The target is a cupin domain-containing protein from the Terrabacteria group, and its site is a patch of strands and neighbouring loops.

Target sequence: MMFKKIIIPKEELQFRQDGFDNKYLINEGSRAIGLFAISKNQEIPAQISAQDVCFFIIEGNIEVMLDDKNFNMKEGELLLIPKQTAYTVKMIEDTKFLTVRM

The binder is a 116-residue nanobody, which starts as: QVQLVESGGGLVQPGGRLRLSCAASGFIFRFADMQWYRQSPGTERELVAAINGGRGTTDYGDSVKGRFTISRDNAKTTVYLEMNSLKPEDTATYYCSATVITVEYWGRGTQVTVSS

This is the structural model for those sequences.
């Protein structure tokens, strides 16, 4: 736990040779804050979260596909996805992003 | 589609050893942080051990540090819990859990009973 310390999220992550790096700042079952670095062209297959979810793009570019909408997200952009909503994510570029479950 | 199947539980004497396995399928295993939780009747689930997907770093609950070891085999999509020096207070249902980006998956659990 990194309470009471300034965190620079992009410095917590590296783009790794196997295309995946992650760190959870909080992971307490139903609530979490996660940091991810995923290489271009990788896809997170369909997920349905029991909690509301936030995606925030630290650097790079992703496409989030919901049942009825697609969102192209770039650095500095944030998307809220309500609980019980199916979504997929595709890395358009090498991307660092933050997630929140709440 | 997603499956987490725990095995290796059973009845063991105090001071004994057990090795739990959790076979995973239906998701990209290398994206998953894997965890073992346990729960006794009337209590809340508690984290026993965790292993990170990205770098393989581990974390342990205070009551099991030095006695339990979590490991993973990405080629077999399996996570393990090696339990040594077992005590009656380790008696619980042990659940395998996966956190894949924003979603948690849970296995059905395997019973560990430590008793004379």
């Amino acid at each position: 736990m990194m309470f009471k310390k300034i965190i620079i999220p992009k410095e917590e992550l590296q783009f790794r040779q196997d295309g995946f790096d992650n760190k959870y700042l909080i992971n307490e079952g139903s609530r979490a804050i996660g940091l991810f670095a995923i290489s271009k062209n990788q896809e997170i297959p369909a997920q349905i979260s029991a909690q509301d979810v936030c995606f925030f793009i630290i650097e790079g570019n992703i496409e989030v596909m919901l049942d009825d909408k697609n969102f192209n997200m770039k650095e500095g952009e944030l998307l809220l996805i309500p609980k019980q909503t199916a979504y997929t994510v595709k890395m358009i570029e090498d991307t660092k992003f933050l997630t929140v479950r709440m | 589609q997603v499956q987490l199947v725990e095995s290796g539980g059973g009845l063991v004497q105090p001071g004994g050893r057990l090795r739990l396995s959790c076979a995973a399928s239906g998701f990209i295993f290398r994206f998953a942080d894997m965890q073992w939780y346990r729960q006794s009747p009337g209590t809340e689930r508690e984290l026993v051990a965790a292993i990170n997907g990205g770098r393989g770093t581990t974390d342990y609950g205070d009551s099991v540090k030095g006695r339990f070891t979590i490991s993973r085999d990405n080629a077999k999509t399996t996570v393990y819990l090696e339990m040594n020096s077992l005590k009656p207070e380790d008696t619980a249902t042990y659940y395998c859990s996966a956190t894949v980006i924003t979603v948690e998956y849970w296995g059905r659990g395997t019973q560990v009973t430590v008793s004379s």

Numbering runs sequentially along each chain, without an antibody scheme. The target site mixes hydrophobic side chains (Phe20, Phe36, Ile44) with polar and charged ones (Asp21, Asn22, Gln47, Arg101), and the nanobody meets it with all three binding loops, CDR1 to CDR3. Every structure and binding effect here is computed rather than measured, and may be mistaken.

We begin with F31Y/G54S. In CDR1, Phe31 rests against target Phe20 and Gln42; in CDR2, the Gly54 backbone hydrogen-bonds to target Asn22. Following these substitutions, the nanobody is predicted to bind more strongly, and it becomes the running best. Tyr31 now hydrogen-bonds to target Gln42, while Ser54 bonds to target Arg16, Asp21 and Asn22. Either new hydroxyl could be helping on this polar surface.

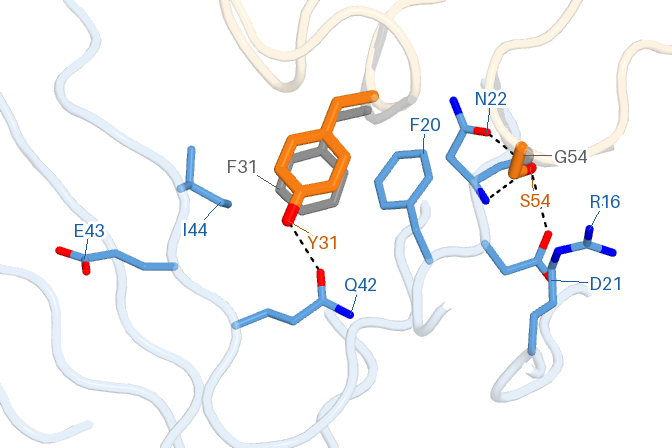
F31Y/G54S near target Arg16, Phe20, Asp21, Asn22 and Gln42, with old side chains gray, new ones orange and target residues blue. Here and below, any dashes link polar atoms that lie close in one sampled model; the description keeps to bonds found in a majority of the models.

In G53S/I101S, Gly53 of CDR2 only grazes target Asn22, whereas Ile101 of CDR3 sits among target Phe20, Phe36, Ile44 and Gln47. Against the running best, this mutant loses heavily on predicted affinity. Both serines find hydrogen bonds, but the hydrophobic packing at binder position 101 disappears, which is probably the main cost.

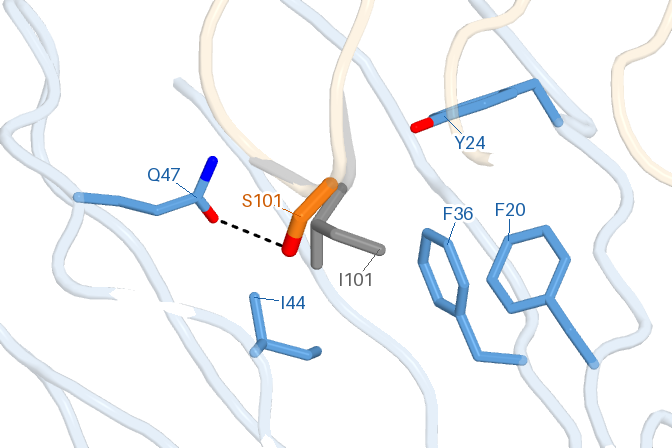
I101S beside target Phe20, Phe36, Ile44 and Gln47.

I101F changes that same isoleucine alone, within the same target cluster. It yields a binder expected to grip more firmly than the running best, and is carried forward. Phe101 keeps the old contacts, including a backbone hydrogen bond to target Tyr24, and also reaches target Ile38. The larger ring likely fills this hydrophobic pocket better.

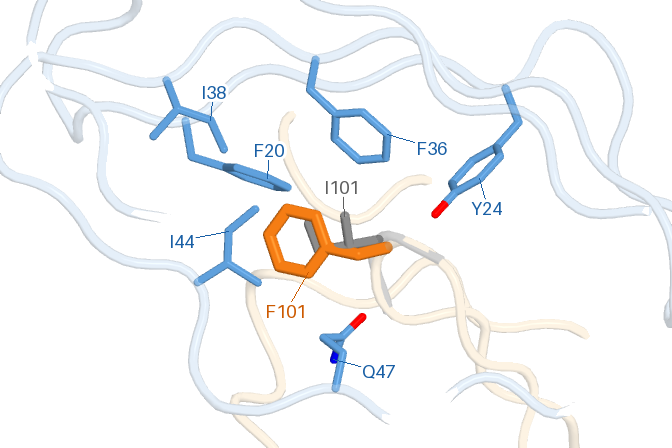
I101F among target Phe20, Phe36, Ile38 and Ile44.

F101I/E104Q reverses that substitution and also replaces CDR3's Glu104, which touches target Gly29 and forms a salt bridge with target Arg101. Its modelled affinity comes out behind the running best. Ile101 falls short of target Ile38, and Gln104 offers the arginine only a neutral hydrogen bond. The reversal alone could explain the loss, so the charge's share is unclear.

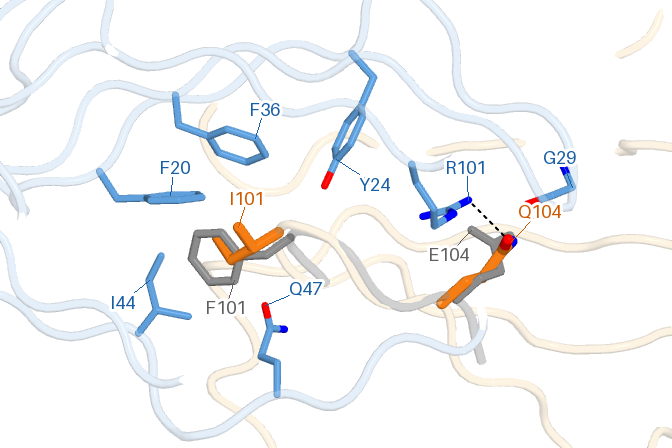
F101I/E104Q with target Phe20, Gly29, Phe36 and Arg101.

R30N/G53N replaces CDR1's Arg30, now paired with target Asp18, and Gly53, at the edge of target Asn22. Assessed for binding, the mutant is predicted to hold far less strongly than the running best. Asn30 has no stable partner. Asn53 bonds to target Asn22, but the binder's Ser54 loses its backbone bond there. Both the missing salt bridge and a disturbed CDR2 may contribute.

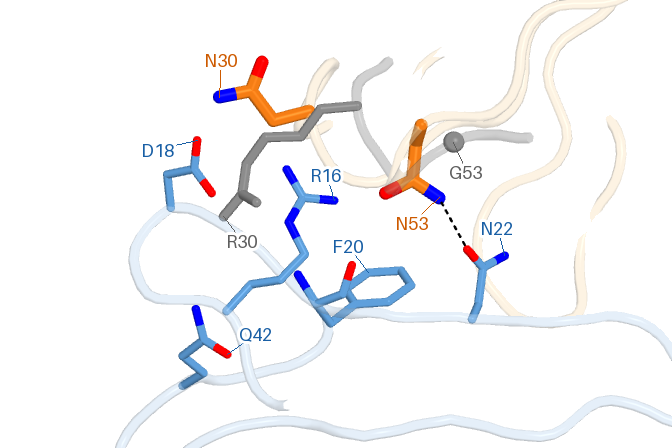
R30N/G53N near target Asp18, Phe20 and Asn22.

D33N/S54L alters two partners of target Asn22: CDR1's Asp33, which also lies against target Tyr24, and Ser54, which also bonds to target Arg16 and Asp21. Following this pair, predicted binding is much weaker. The model cannot place the nanobody reliably, so there are no new contacts to read. Leucine is bulkier than serine and lacks its hydroxyl, which plausibly disrupts the polar network.

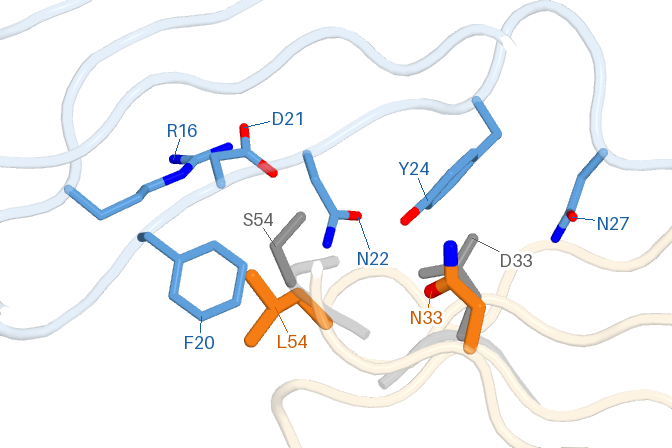
D33N/S54L with target Arg16, Asp21, Asn22 and Tyr24.

F101Y/V103Y changes the pocket-filling Phe101 and its CDR3 neighbour Val103, which leans on target Gln47. Against the running best, the mutant loses by a wide margin on computed affinity. Tyr101 keeps most pocket contacts and Tyr103 adds target Ile48, Ser49 and Arg101, yet the binder's Thr102 loses its backbone bonds to target Gln47 and Ser49. A hydroxyl in a greasy pocket, or a displaced loop, may outweigh the extra contact.

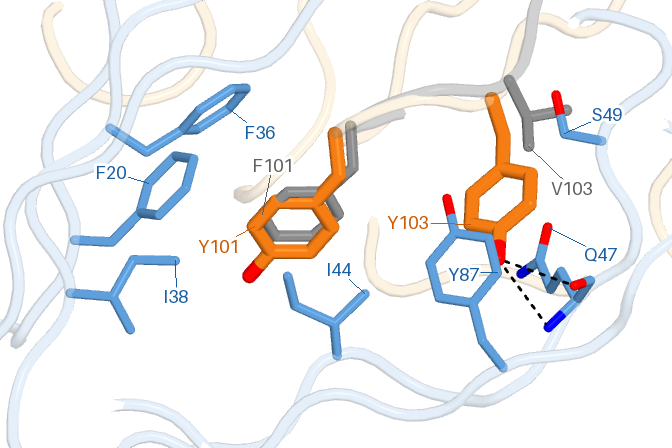
F101Y/V103Y beside target Phe36, Ile38, Gln47 and Ser49.

D33N/R55I takes Asp33, beside target Asn22 and Tyr24, together with CDR2's Arg55, which pairs with target Asp21 but lies near the like-charged target Arg16. This yields a binder predicted to grip far less firmly than the running best. Asn33 keeps its contacts, while Ile55 merely rests on target Arg16, and the binder's Ser54 loses its bonds to target Asn22. Those losses and the broken salt bridge are the likely causes.

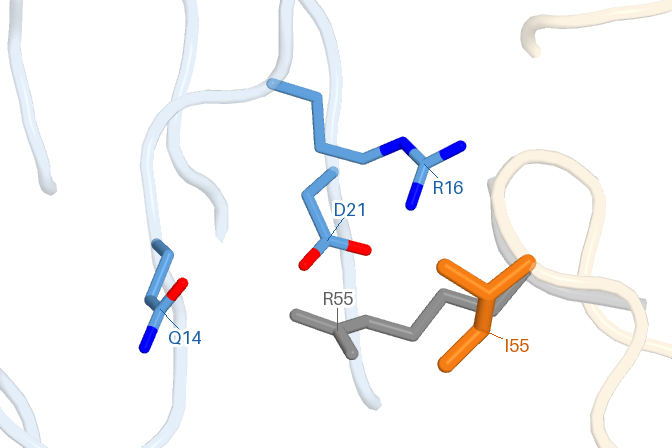
R55I near target Gln14, Arg16 and Asp21.

In G53A/E104D, Gly53 starts out skimming target Asn22, and Glu104 contacts target Gly29 and Arg101. The mutant's predicted affinity comes out ahead, and both substitutions join the running best. Ala53 makes only faint contact, Asp104 keeps the salt bridge, and the binder's Thr102 now touches target Arg101, although its Arg30 lets go of target Asp18. The shorter acid may draw CDR3 closer, or alanine may steady CDR2; the two cannot be separated here.

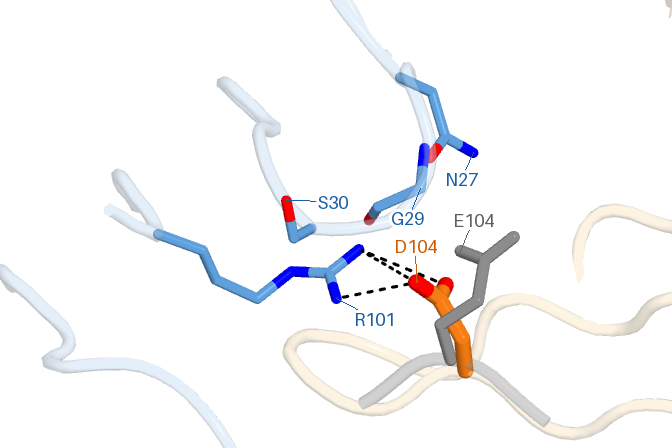
E104D with target Gly29 and Arg101.

Y31I/N52Y replaces Tyr31, which meets target Phe20 and Gln42, and CDR2's Asn52, which bonds to both the backbone and side chain of target Asn22. Following these substitutions, the nanobody is expected to bind much more weakly. Ile31 touches target Phe20 and Pro45, while Tyr52 lies on target Tyr24 and leaves the asparagine. Giving up those closely matched hydrogen bonds probably hurts.

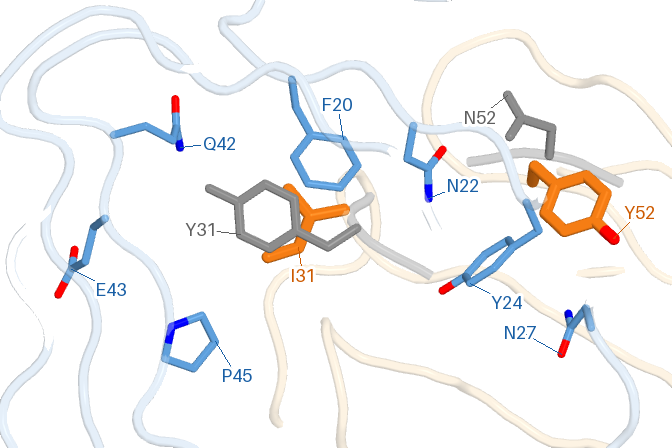
Y31I/N52Y near target Phe20, Asn22, Tyr24 and Gln42.

R55F changes only the binder arginine that lies by target Arg16 and Asp21. Against the running best, this mutant loses badly on modelled affinity. The new ring touches both residues but carries no charge. As with isoleucine here, the salt bridge to target Asp21 seems worth more than relief from the nearby positive charge.

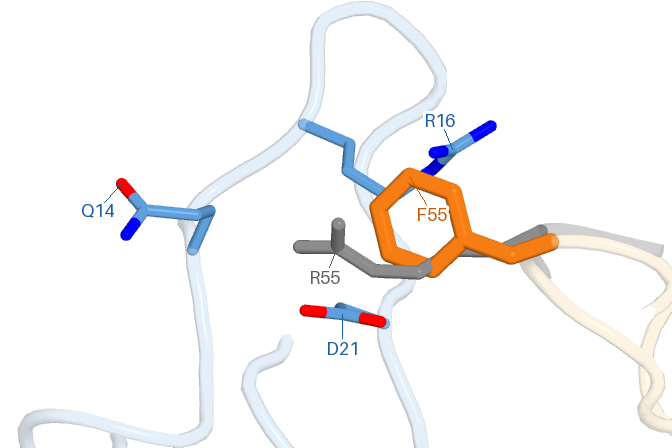
R55F beside target Gln14, Arg16 and Asp21.

S54L/T102I replaces Ser54, bonded to target Arg16, Asp21 and Asn22, and Thr102. That threonine hydrogen-bonds to target Tyr87, holds target Gln47 and Ser49 through its backbone, and nestles against target Val53, Thr99 and Arg101. The pair yields a far weaker predicted grip than the running best, with no trustworthy bound structure. Both positions lose a hydroxyl and gain bulk, so either could be responsible.

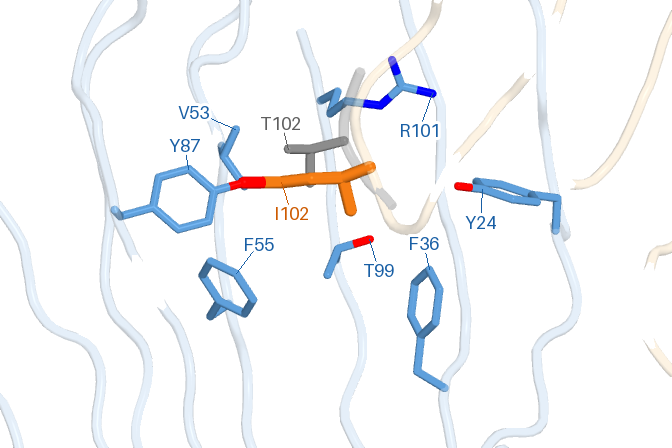
T102I among target Val53, Tyr87, Thr99 and Arg101.

R30L/V103L changes Arg30, by now only brushing the target, and Val103, which lies on target Gln47. Set against the running best, computed affinity comes out behind. Leu30 hardly engages. Leu103 adds target Ser49 and Arg101, but the binder's Thr102 loses its backbone bond to target Gln47 and its contact with target Arg101. Extra bulk may again be nudging CDR3 out of place.

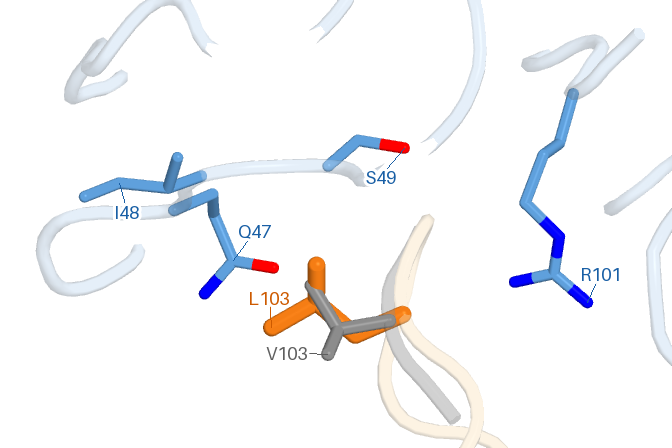
V103L with target Gln47, Ser49 and Arg101.

Y31M replaces the binder tyrosine that covers target Phe20 and bonds to target Gln42. When its binding is modelled, the mutant holds about as strongly as the running best, which stays unchanged. Met31 keeps the packing without the hydrogen bond, suggesting that this bond matters little.

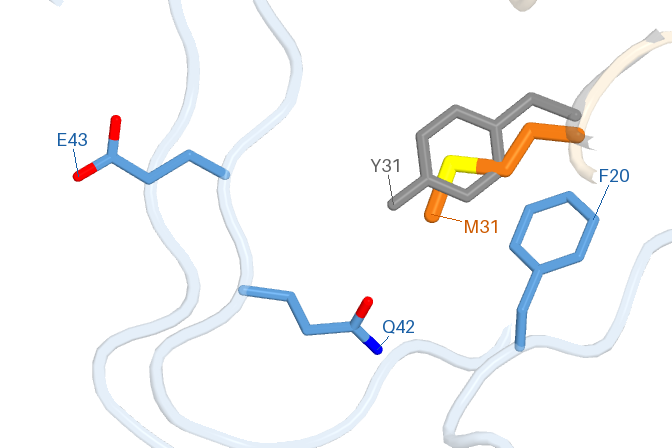
Y31M near target Phe20 and Gln42.

V100F enlarges CDR3's Val100, which scarcely reaches target Tyr24 and Gln47. Following it, predicted binding is about as strong as before, and valine is retained. Phe100 settles against target Pro45 and Gln47, while the binder's Phe101 loses touch with that glutamine, so gains and losses may cancel.

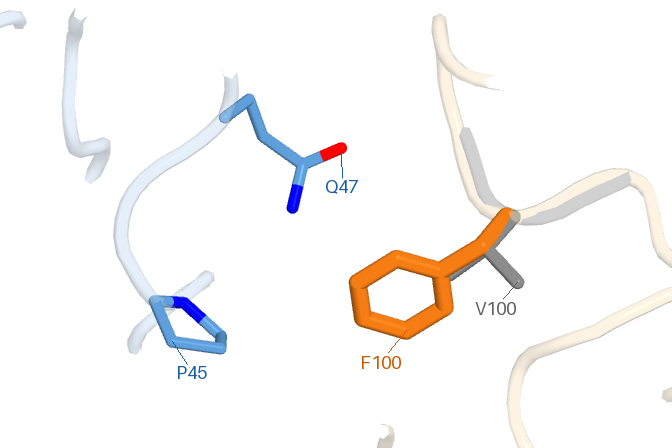
V100F beside target Pro45 and Gln47.

V103L/D104L changes Val103, next to target Gln47, and Asp104, the partner of target Arg101. Against the running best, the mutant loses on predicted affinity. Leu103 spreads onto target Ile48 and Ser49, and Leu104 touches target Gly29. The new packing apparently cannot repay the loss of the salt bridge and of the backbone bonds made by the binder's Thr102.

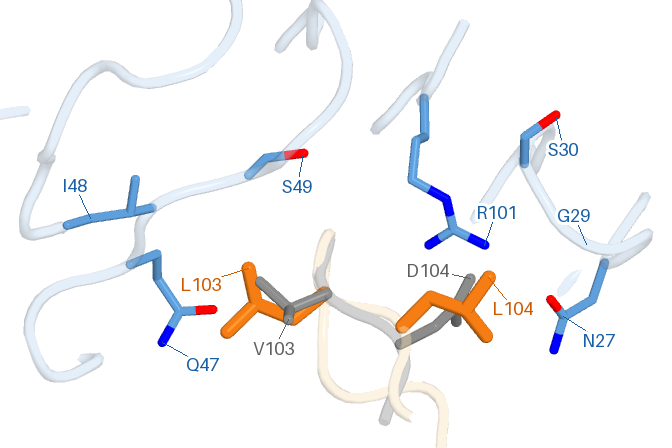
V103L/D104L with target Gly29, Gln47, Ser49 and Arg101.

D33N/D104T neutralizes two binder acids: Asp33, at target Asn22 and Tyr24, and Asp104, at target Arg101. It yields a binder expected to grip less firmly than the running best. Asn33 preserves its contacts, while Thr104 reduces the salt bridge to a hydrogen bond. That weaker pairing is the likeliest visible cause, though a cost from D33N cannot be excluded.

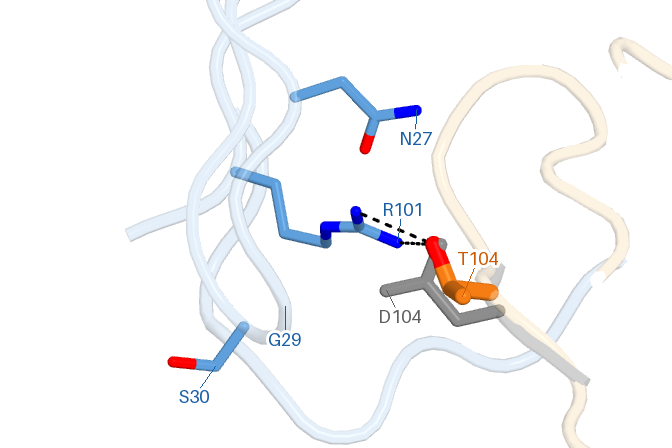
D104T near target Gly29 and Arg101.

Y31D/F101S replaces two binder rings that touch target Phe20: Tyr31, also bonded to target Gln42, and Phe101, in the hydrophobic pocket. Predicted affinity comes out far behind the running best, and no dependable bound arrangement emerges. Small polar side chains presumably leave the target's hydrophobic surface without a partner.

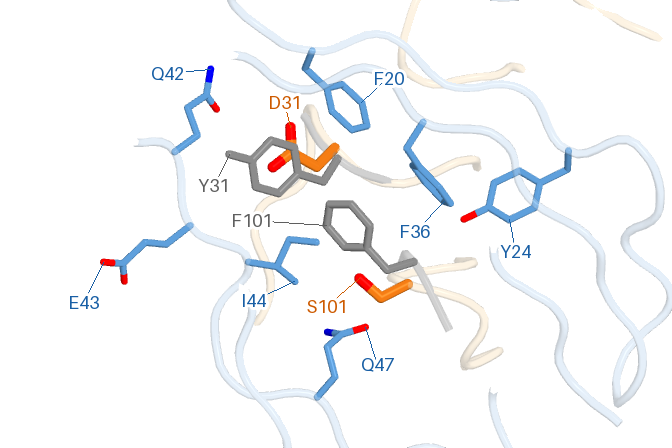
Y31D/F101S laid onto the earlier design's pose, with target Phe20, Phe36, Gln42 and Ile44.

The best design overall is therefore F31Y/G53A/G54S/I101F/E104D. It is predicted to bind far better than the starting nanobody, and its interface is modelled with confidence.

Final sequence: QVQLVESGGGLVQPGGRLRLSCAASGFIFRYADMQWYRQSPGTERELVAAINASRGTTDYGDSVKGRFTISRDNAKTTVYLEMNSLKPEDTATYYCSATVFTVDYWGRGTQVTVSS

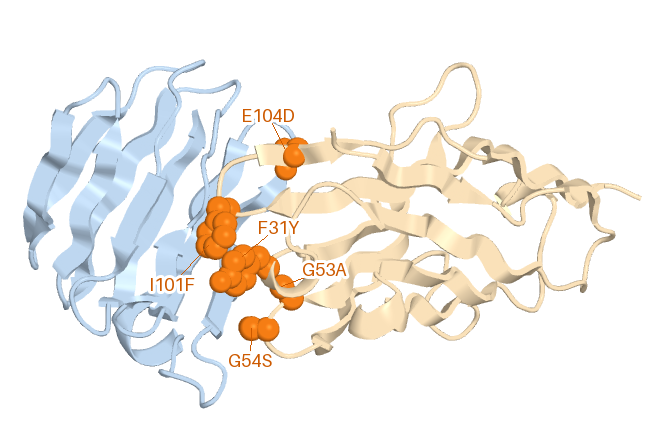
The whole final complex, with the target pale blue, the binder pale orange and side chains that differ from the start as orange spheres.

The predictions favor a binder with a hydrophobic anchor surrounded by well-matched polar contacts. The anchor is binder position 101, where phenylalanine outperforms isoleucine against target Phe20, Phe36, Ile38 and Ile44. Mutants carrying serine or tyrosine there fare much worse, although each has a second substitution. Two charge pairs support it: binder Arg55 with target Asp21, and an acid at binder position 104 with target Arg101. The evidence for Arg55 is the cleaner, because a single substitution isolates it.

Around target Asn22, the predictions favor compact hydrogen-bonding side chains, namely the binder's Asp33, Asn52 and Ser54. In CDR3 they favor Thr102 with a small Val103 beside it, which preserves the backbone bonds to target Gln47 and Ser49. These preferences rest on paired substitutions and are less certain. Binder position 31 accepts tyrosine or methionine against target Phe20, and position 100 accepts valine or phenylalanine. What to avoid is shrinking the anchor, neutralizing either charge pair, or adding bulk that gains contact at the expense of the hydrogen bonds holding CDR2 and CDR3 to the target.